# Reshaping a nanobody's interface with a Hyphomicrobiales transmembrane protein

The surface covered by the nanobody was mostly helical, mixing aromatic and aliphatic side chains with charged ones. It belonged to a transmembrane protein from Hyphomicrobiales, of which the sequence below may be a single domain. Every structure and every effect on binding described here was computed, not measured.

Target: MQAQEVLDFWFVEHGPEDWYSGDPEFDARCAARLSDLYERAIRCELWSWRETPKGRLAEIILLDQLSRQFNRGSAKAFASDTMALALAQEIVARGLDAELSVHEKLFAYMPYQHSESLLVQEESLRLFRALGDDQYLPYALEHHDIIARFGRFPLRNAALDRTSTPEELAYVKEREGKAY

Starting nanobody: EVQLVESGGGVVQPGGSLRLSCAASGFDNTTFMKYWYRQAAGIERELIASIGFVKAELYVDSVKGRFTISRDNSENTMYLQMNSLRAEDTGLYYCAKWDATWTIPYQENANESYVWGQGTLVTVSS

Predicted structure:
Amino acid sequence: MQAQEVLDFWFVEHGPEDWYSGDPEFDARCAARLSDLYERAIRCELWSWRETPKGRLAEIILLDQLSRQFNRGSAKAFASDTMALALAQEIVARGLDAELSVHEKLFAYMPYQHSESLLVQEESLRLFRALGDDQYLPYALEHHDIIARFGRFPLRNAALDRTSTPEELAYVKEREGKAY
Amino acid sequence: EVQLVESGGGVVQPGGSLRLSCAASGFDNTTFMKYWYRQAAGIERELIASIGFVKAELYVDSVKGRFTISRDNSENTMYLQMNSLRAEDTGLYYCAKWDATWTIPYQENANESYVWGQGTLVTVSS
Repeated sequence: MQAQEVLDFWFVEHGPEDWYSGDPEFDARCAARLSDLYERAIRCELWSWRETPKGRLAEIILLDQLSRQFNRGSAKAFASDTMALALAQEIVARGLDAELSVHEKLFAYMPYQHSESLLVQEESLRLFRALGDDQYLPYALEHHDIIARFGRFPLRNAALDRTSTPEELAYVKEREGKAY
Repeated sequence: EVQLVESGGGVVQPGGSLRLSCAASGFDNTTFMKYWYRQAAGIERELIASIGFVKAELYVDSVKGRFTISRDNSENTMYLQMNSLRAEDTGLYYCAKWDATWTIPYQENANESYVWGQGTLVTVSS
């Protein structure tokens, strides 16, 4: 029931025009509807949702997408990434992604794209190449290229209190105003 | 200001070869992912190949094994070698630089983030 509420909000009530918008009003609507569920997700209280592929997807959206929307500039934006990735890996390993639409797969696979592991980024490329909509492949390619180059996302360094190398500083200055 | 200029298009018979060039200015060619797209008449642009900093190359299935992307950083130029050309390869070929601005936690609209060249026409006809 509550898992479907997340899916209806994300895929039926909203769409690409909202997801990519950067609109503070979209962020406010996410907080009003989903902040309580987000808090439960980061405490790992939603394990009953893992009984279905779409329930797992709903949990991933909370952990991967809303963590970033609610925790701008903070290490907390990334704190649930490994949990979201583990859930995504289970969807893929069990073939449960076959039941998902293109946009549902996009968000089910996003934890792979957000990983600072090159091995995981290589799997991300495989998944996004097979997605069935090539407009999203450049995102996967960009993330993979960054990890292959630096071993991590340099744009996260400030939020994670990580000291940048000189090469990373040059990259960050070139990318000023961007985030990964 | 970043500028991309394609060249090397032309008319070629089926089975023939062409080499396209994309000259970049305003930025270090090695810093950004580069892409080749093509657009047939009445169809949206389609991604066909990409190359990044670590020279990881990706090709869509329709061109895999026939097209090769490469770059020459000393000339700030990217290339697309097209072999075994078919009539369905006819179209405008664009190089693109993707310069998406991503704000955590947002995803960017990929179509708004591209810097495009003017296109070079490839016609495959007998």

## CDR1, CDR3 and the helix bearing target Tyr139

The first variant combined Tyr35Trp in CDR1 with Ile104Leu in CDR3, and predicted affinity declined from the starting design. Binder Tyr35 had rested on target Pro138 and hydrogen-bonded to target Glu142, while binder Ile104 had only grazed target Arg72. The variant could not be placed reliably, so no new contacts explained the loss. Neither edit was kept.

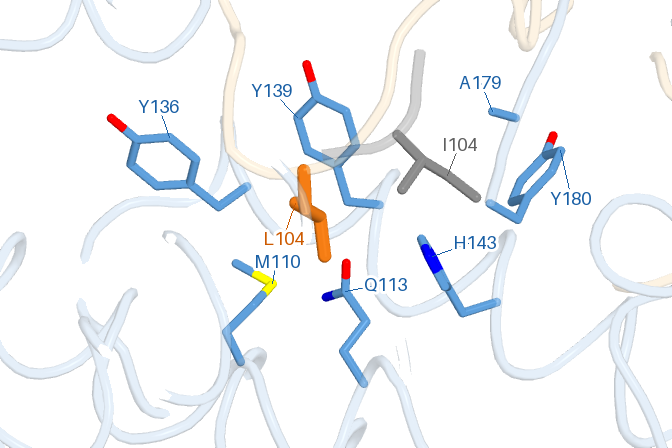
Ile104Leu, overlaid on the earlier pose near target Met110, Tyr136 and Tyr139, with the old side chain gray, the new one orange and target residues blue. The close-ups each come from a single predicted structure, whose polar contacts are dashed; the description keeps to bonds found in a majority of the models.

Glu108Met in CDR3 brought a predicted gain in complex formation. The glutamate had lain against target Tyr139, with a backbone hydrogen bond to it. In a shifted pose, methionine lacked that bond but reached target Tyr20, Leu106, Met110 and Tyr136 as well as Tyr139. This largely nonpolar patch probably suited a flexible, uncharged side chain, and the variant became the best design so far.

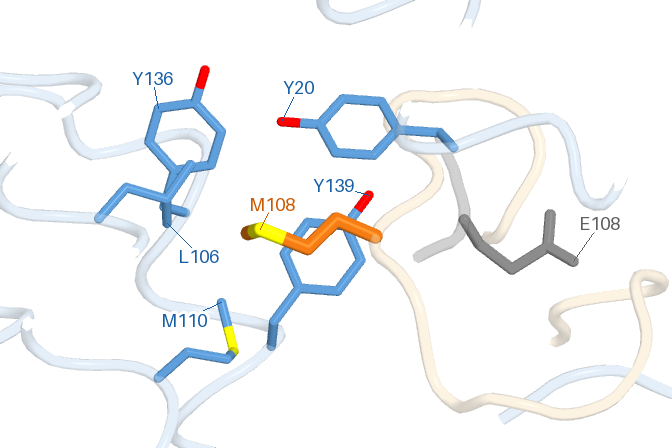
Glu108Met among target Tyr20, Leu106, Met110, Tyr136 and Tyr139.

After Ala110Phe, also in CDR3, computed binding improved, and the edit was kept. Alanine had made a backbone hydrogen bond to target Tyr139, which phenylalanine merely brushed. The pose moved and binder Phe32 regained a contact with target Arg175, but the new ring's own contacts did not explain the gain.

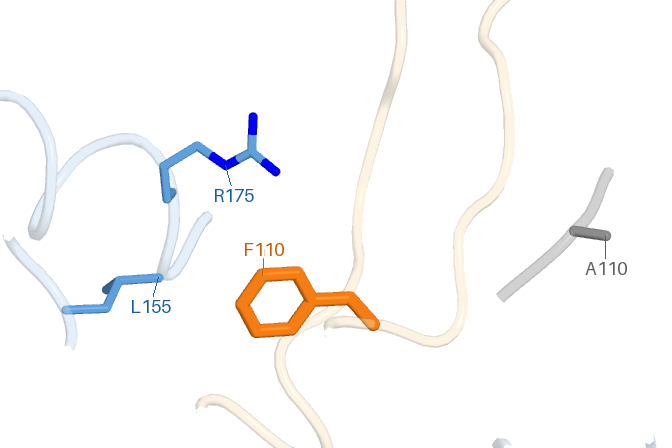
Ala110Phe near target Leu155 and Arg175, with the previous binder overlaid on the new pose.

## CDR2, the flanks of CDR3 and the target's acidic residues

According to the structural model, Phe53Ser with Leu58Tyr, both in CDR2, increased binding. Position 53 traded packing against target Arg149 for backbone and side-chain hydrogen bonds to target Asp145, a natural partner for a small hydroxyl. As the pose shifted, position 58 stayed on target Leu141 but left Arg129. The polar bonds may have helped, though neither edit was tested alone. Both were carried forward.

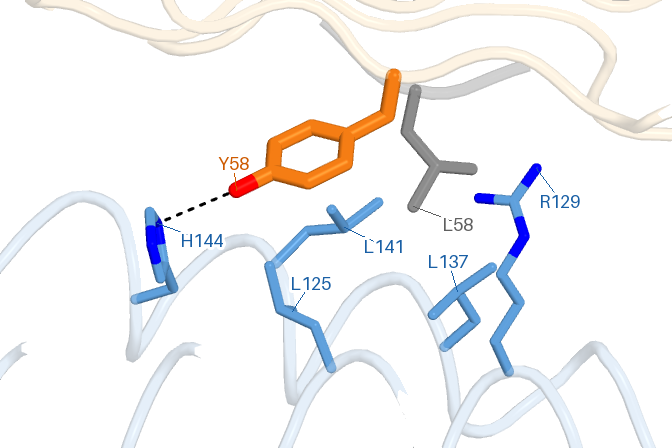
Leu58Tyr beside target Arg129, Leu137 and Leu141.

The CDR3 edits Trp98Arg and Glu112Ile enhanced predicted affinity. In an adjusted pose, arginine preserved tryptophan's packing against target Pro138, Tyr139 and Glu142 and added a salt bridge to Glu142. Isoleucine, like the glutamate before it, lay against target Tyr139. Charge pairing, a less polar neighbor for that ring, or both could have contributed, and the pair joined the best design so far.

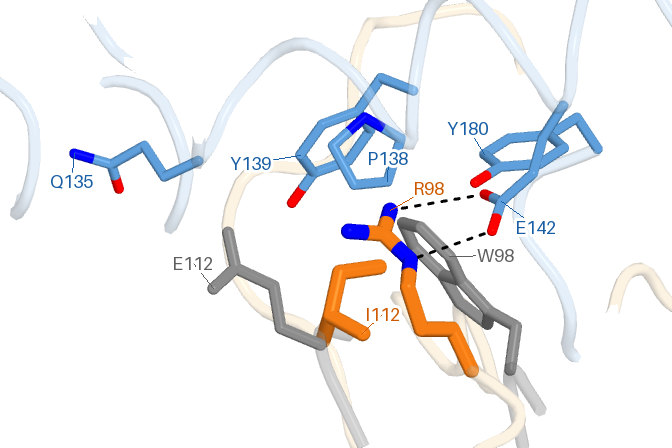
Trp98Arg and Glu112Ile with target Pro138, Tyr139 and Glu142.

## The middle of CDR3 and the neighboring loops

With Thr103Asp and Met108Tyr in CDR3, predicted affinity fell far below the best design so far. Position 103 lost its faint touch on target Ser21 and Gly22. Tyrosine at 108 kept target Met110 but left Tyr139 for Tyr20, Gln65 and Phe107 as the pose changed. The rigid ring may have fitted less well than methionine, although the added charge at 103 could also have mattered. Both edits were dropped.

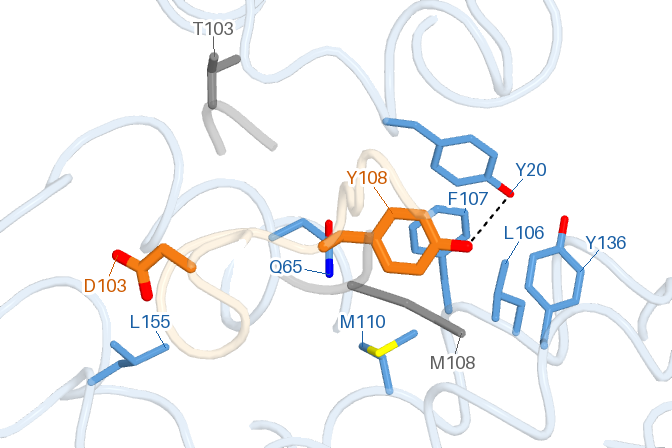
Met108Tyr and Thr103Asp with target Tyr20, Gln65, Phe107 and Met110.

Tyr106Val in CDR3 caused a large predicted loss in complex formation and was discarded. The tyrosine had nestled against target Phe78, Leu155 and Arg156, with a backbone hydrogen bond to Arg68. Valine scarcely reached target Arg68 and Phe78, suggesting that a short, branched side chain could not fill the space the ring had occupied.

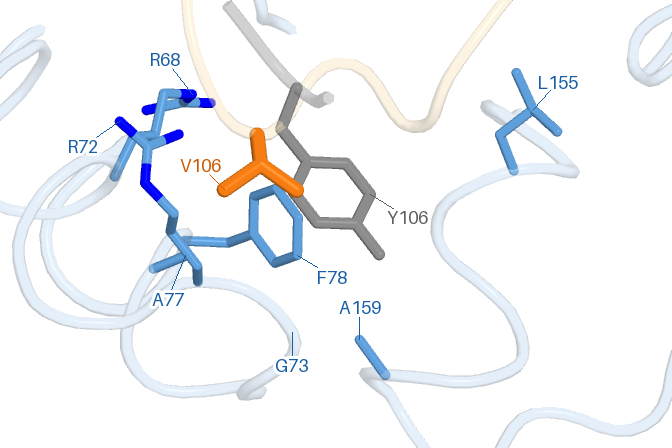
Tyr106Val near target Arg68, Phe78 and Leu155.

After Ser53Thr in CDR2 and Trp102Val in CDR3, modelled binding was reduced. The pose shifted, and position 53 exchanged its hydrogen bonds to target Asp145 for bonds to Glu142 and Tyr171. Position 102 left target Ala179 and only skimmed Tyr20 and Ser21. The new contacts apparently did not compensate for the old arrangement, and neither edit was retained.

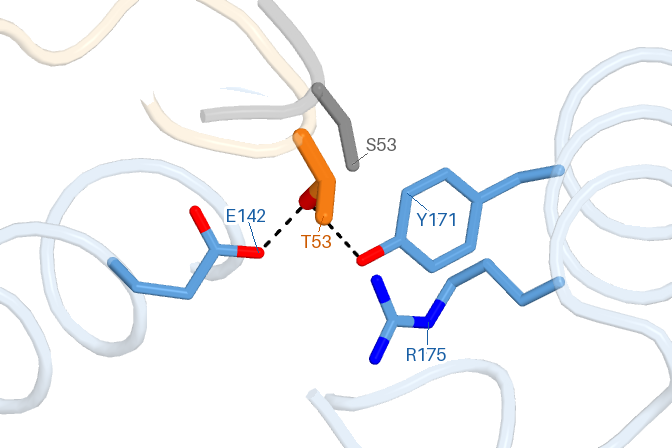
Ser53Thr with target Glu142, Tyr171 and Arg175, the previous binder overlaid on the new pose.

In the model, Ser50Phe in CDR2 with Phe110Leu in CDR3 decreased binding. In the best design so far, binder Phe110 had by now settled among target Tyr20, Leu106, Tyr136 and Tyr139, with a backbone hydrogen bond to Tyr139. Leucine kept only the packing against Tyr20 and Tyr139. That loss may have outweighed the closer contact of binder Phe50 with target Leu141. The pair was set aside.

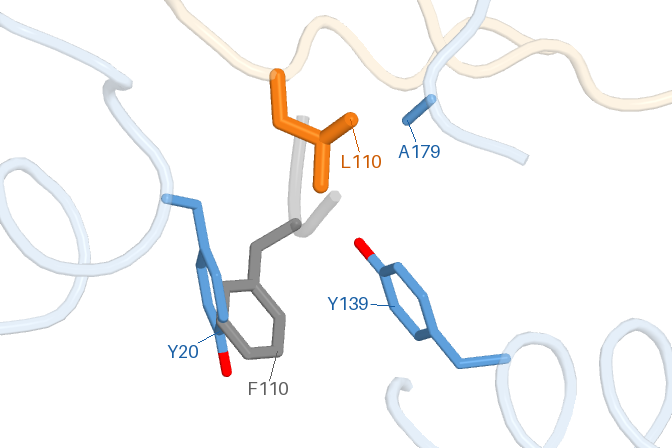
Phe110Leu with target Tyr20, Tyr139 and Ala179, the previous binder overlaid on the new pose.

Thr30Gln in CDR1 together with Phe110Gln in CDR3 reduced predicted affinity and was not adopted. Position 30 lightly touched target Arg149 before and after. Glutamine at 110 replaced the ring's snug fit with glancing contacts to target Pro16, Tyr20 and Tyr139, making the loss of aromatic packing the likelier cause.

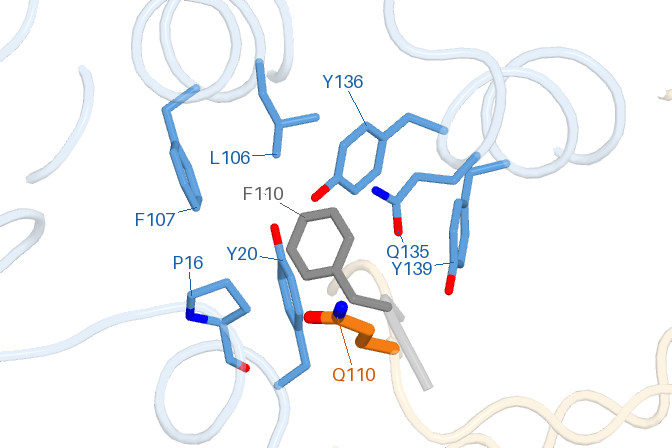
Phe110Gln among target Pro16, Tyr20, Leu106, Tyr136 and Tyr139.

For Gln107Met in CDR3, the prediction was a decline in affinity from the best design so far, so glutamine stayed. Both side chains leaned on target Arg68, and the contacts did not account for the difference.

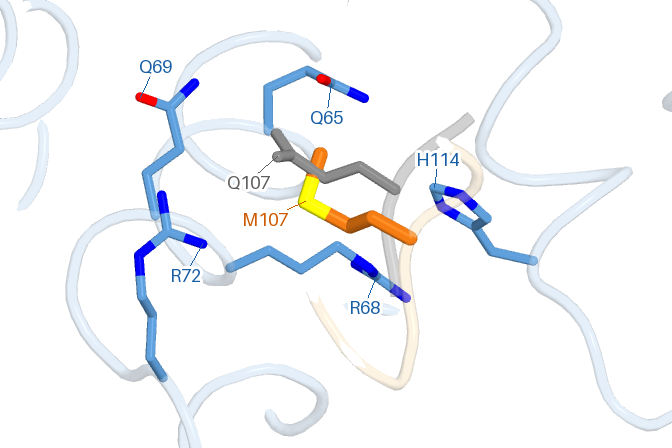
Gln107Met beside target Gln65, Arg68 and Gln69.

## The edges of the interface and the body of CDR3

Ile112Leu in CDR3 led to a computed loss in complex formation. Leucine still lay against target Tyr139 and even added a backbone hydrogen bond to it. However, binder Leu47 and Arg98 both came away from target Pro138, while contacts formed elsewhere. The altered branching may have disturbed nearby packing, and isoleucine was retained.

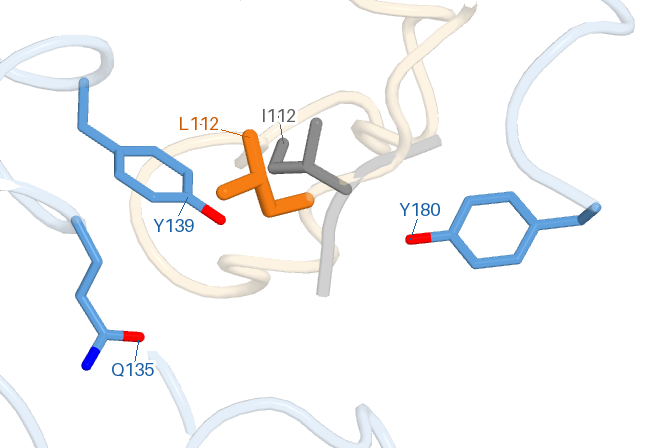
Ile112Leu with target Gln135, Tyr139 and Tyr180.

After Asp28Thr in CDR1 and Ala100Leu in CDR3, predicted binding was greatly reduced. Position 28 had no lasting contact with the target in either form. Binder Ala100 had made a backbone-to-backbone hydrogen bond with target Ala179 and rested on Tyr180, whereas leucine only grazed target Arg175 and Gly177. Its bulk plausibly held the backbones apart. Neither edit went forward.

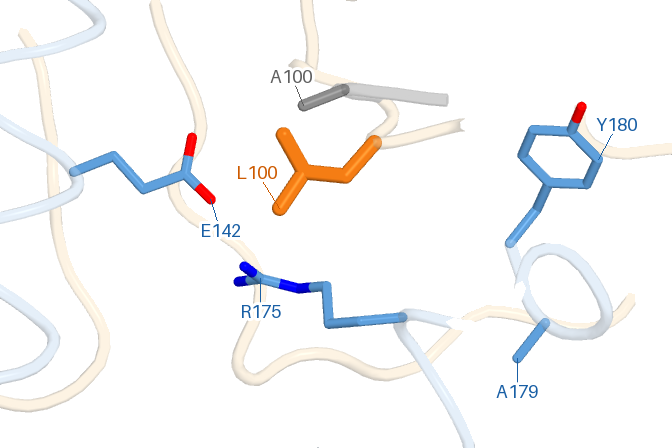
Ala100Leu near target Arg175, Ala179 and Tyr180.

According to the model, Tyr35Leu in CDR1 with Tyr106Asp in CDR3 decreased binding. Leucine lost the packing against target Pro138 and Glu142, along with the hydrogen bond to Glu142. Aspartate kept target Phe78 and formed a salt bridge with Arg156, but gave up Leu155 and the bond to Arg68. In the shifted pose, binder Ser53 also lost its bonds to target Asp145. The salt bridge seemingly could not repay these losses, and both tyrosines stayed.

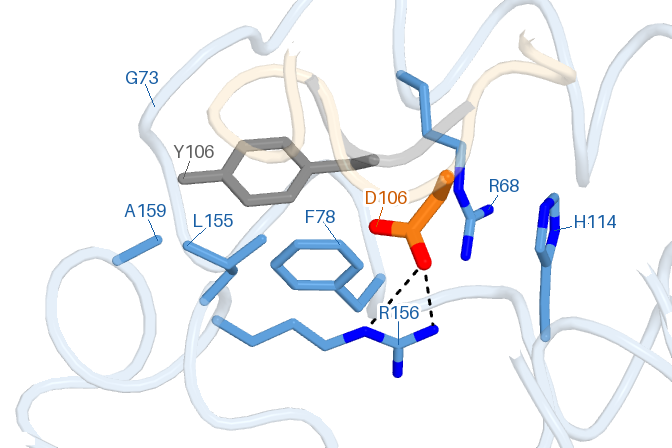
Tyr106Asp among target Arg68, Phe78, Leu155 and Arg156.

The edits Gly52Arg in CDR2 and Met108Arg in CDR3 sharply reduced predicted affinity and were discarded. Glycine had just brushed target Asp145, and methionine had sat against target Met110 and Tyr139. No dependable pose emerged, so the idea that this nonpolar patch resisted a charge remained conjecture.

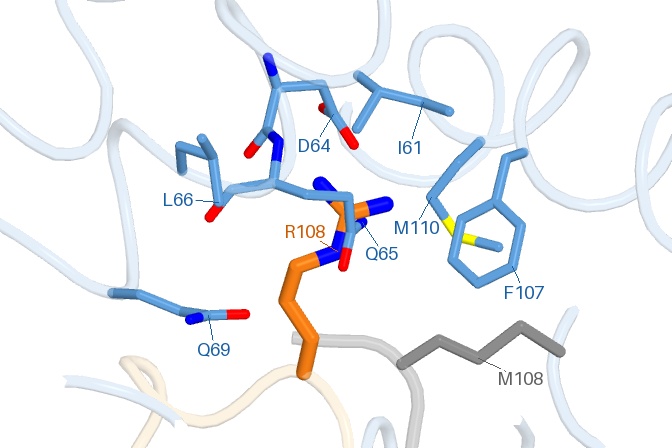
Met108Arg, overlaid on the earlier pose near target Gln65, Phe107 and Met110.

With Trp102Pro in CDR3, predicted affinity was about level with the best design so far, which remained in place. Tryptophan had rested on target Ala179, while proline made no persistent contact. The large ring therefore seemed to contribute little.

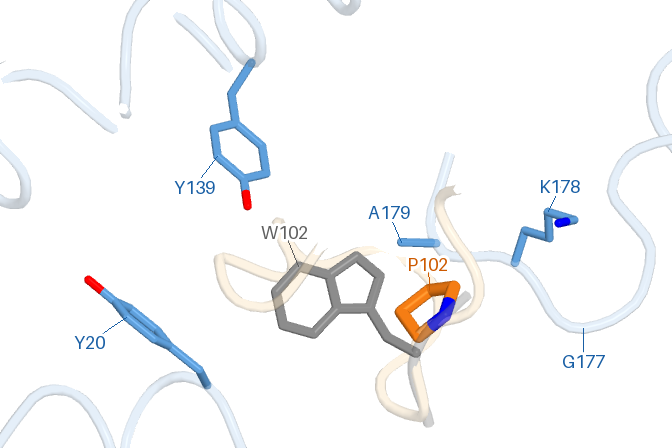
Trp102Pro near target Gly177, Lys178 and Ala179.

## The interface as a whole

The best design overall carried Phe53Ser, Leu58Tyr, Trp98Arg, Glu108Met, Ala110Phe and Glu112Ile. Its predicted binding was far better than that of the starting nanobody, and its interface was modelled with confidence.

Final nanobody: EVQLVESGGGVVQPGGSLRLSCAASGFDNTTFMKYWYRQAAGIERELIASIGSVKAEYYVDSVKGRFTISRDNSENTMYLQMNSLRAEDTGLYYCAKRDATWTIPYQMNFNISYVWGQGTLVTVSS

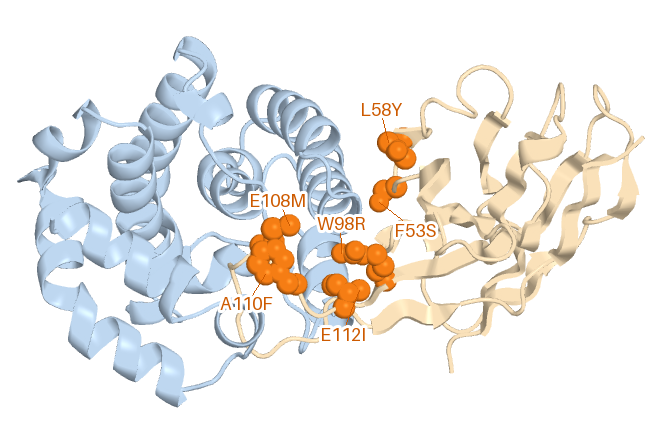
The final complex, with the target pale blue, the binder pale orange and side chains that differ from the start as orange spheres.

The predictions favored a binder whose CDR3 covered the patch around target Tyr139 with nonpolar side chains of particular shapes: flexible methionine at 108, aromatic phenylalanine at 110, and isoleucine rather than leucine at 112. They also favored binder Tyr106 against target Phe78, Leu155 and Arg156, binder Gln107 beside target Arg68, and a small alanine at 100, where the backbones met. Along the acidic stretch, the preferred design paired binder Tyr35 and Arg98 with target Glu142, and binder Ser53 with target Asp145, although these positions, like 100, were only ever edited alongside another.

The predictions disfavored shrinking the aromatic side chains at binder positions 106 and 110, as well as variants that put a charge or a ring at 108, added bulk at 100 or replaced Tyr35. An extra hydrogen bond or salt bridge was no guarantee of better predicted binding when established packing was lost with it.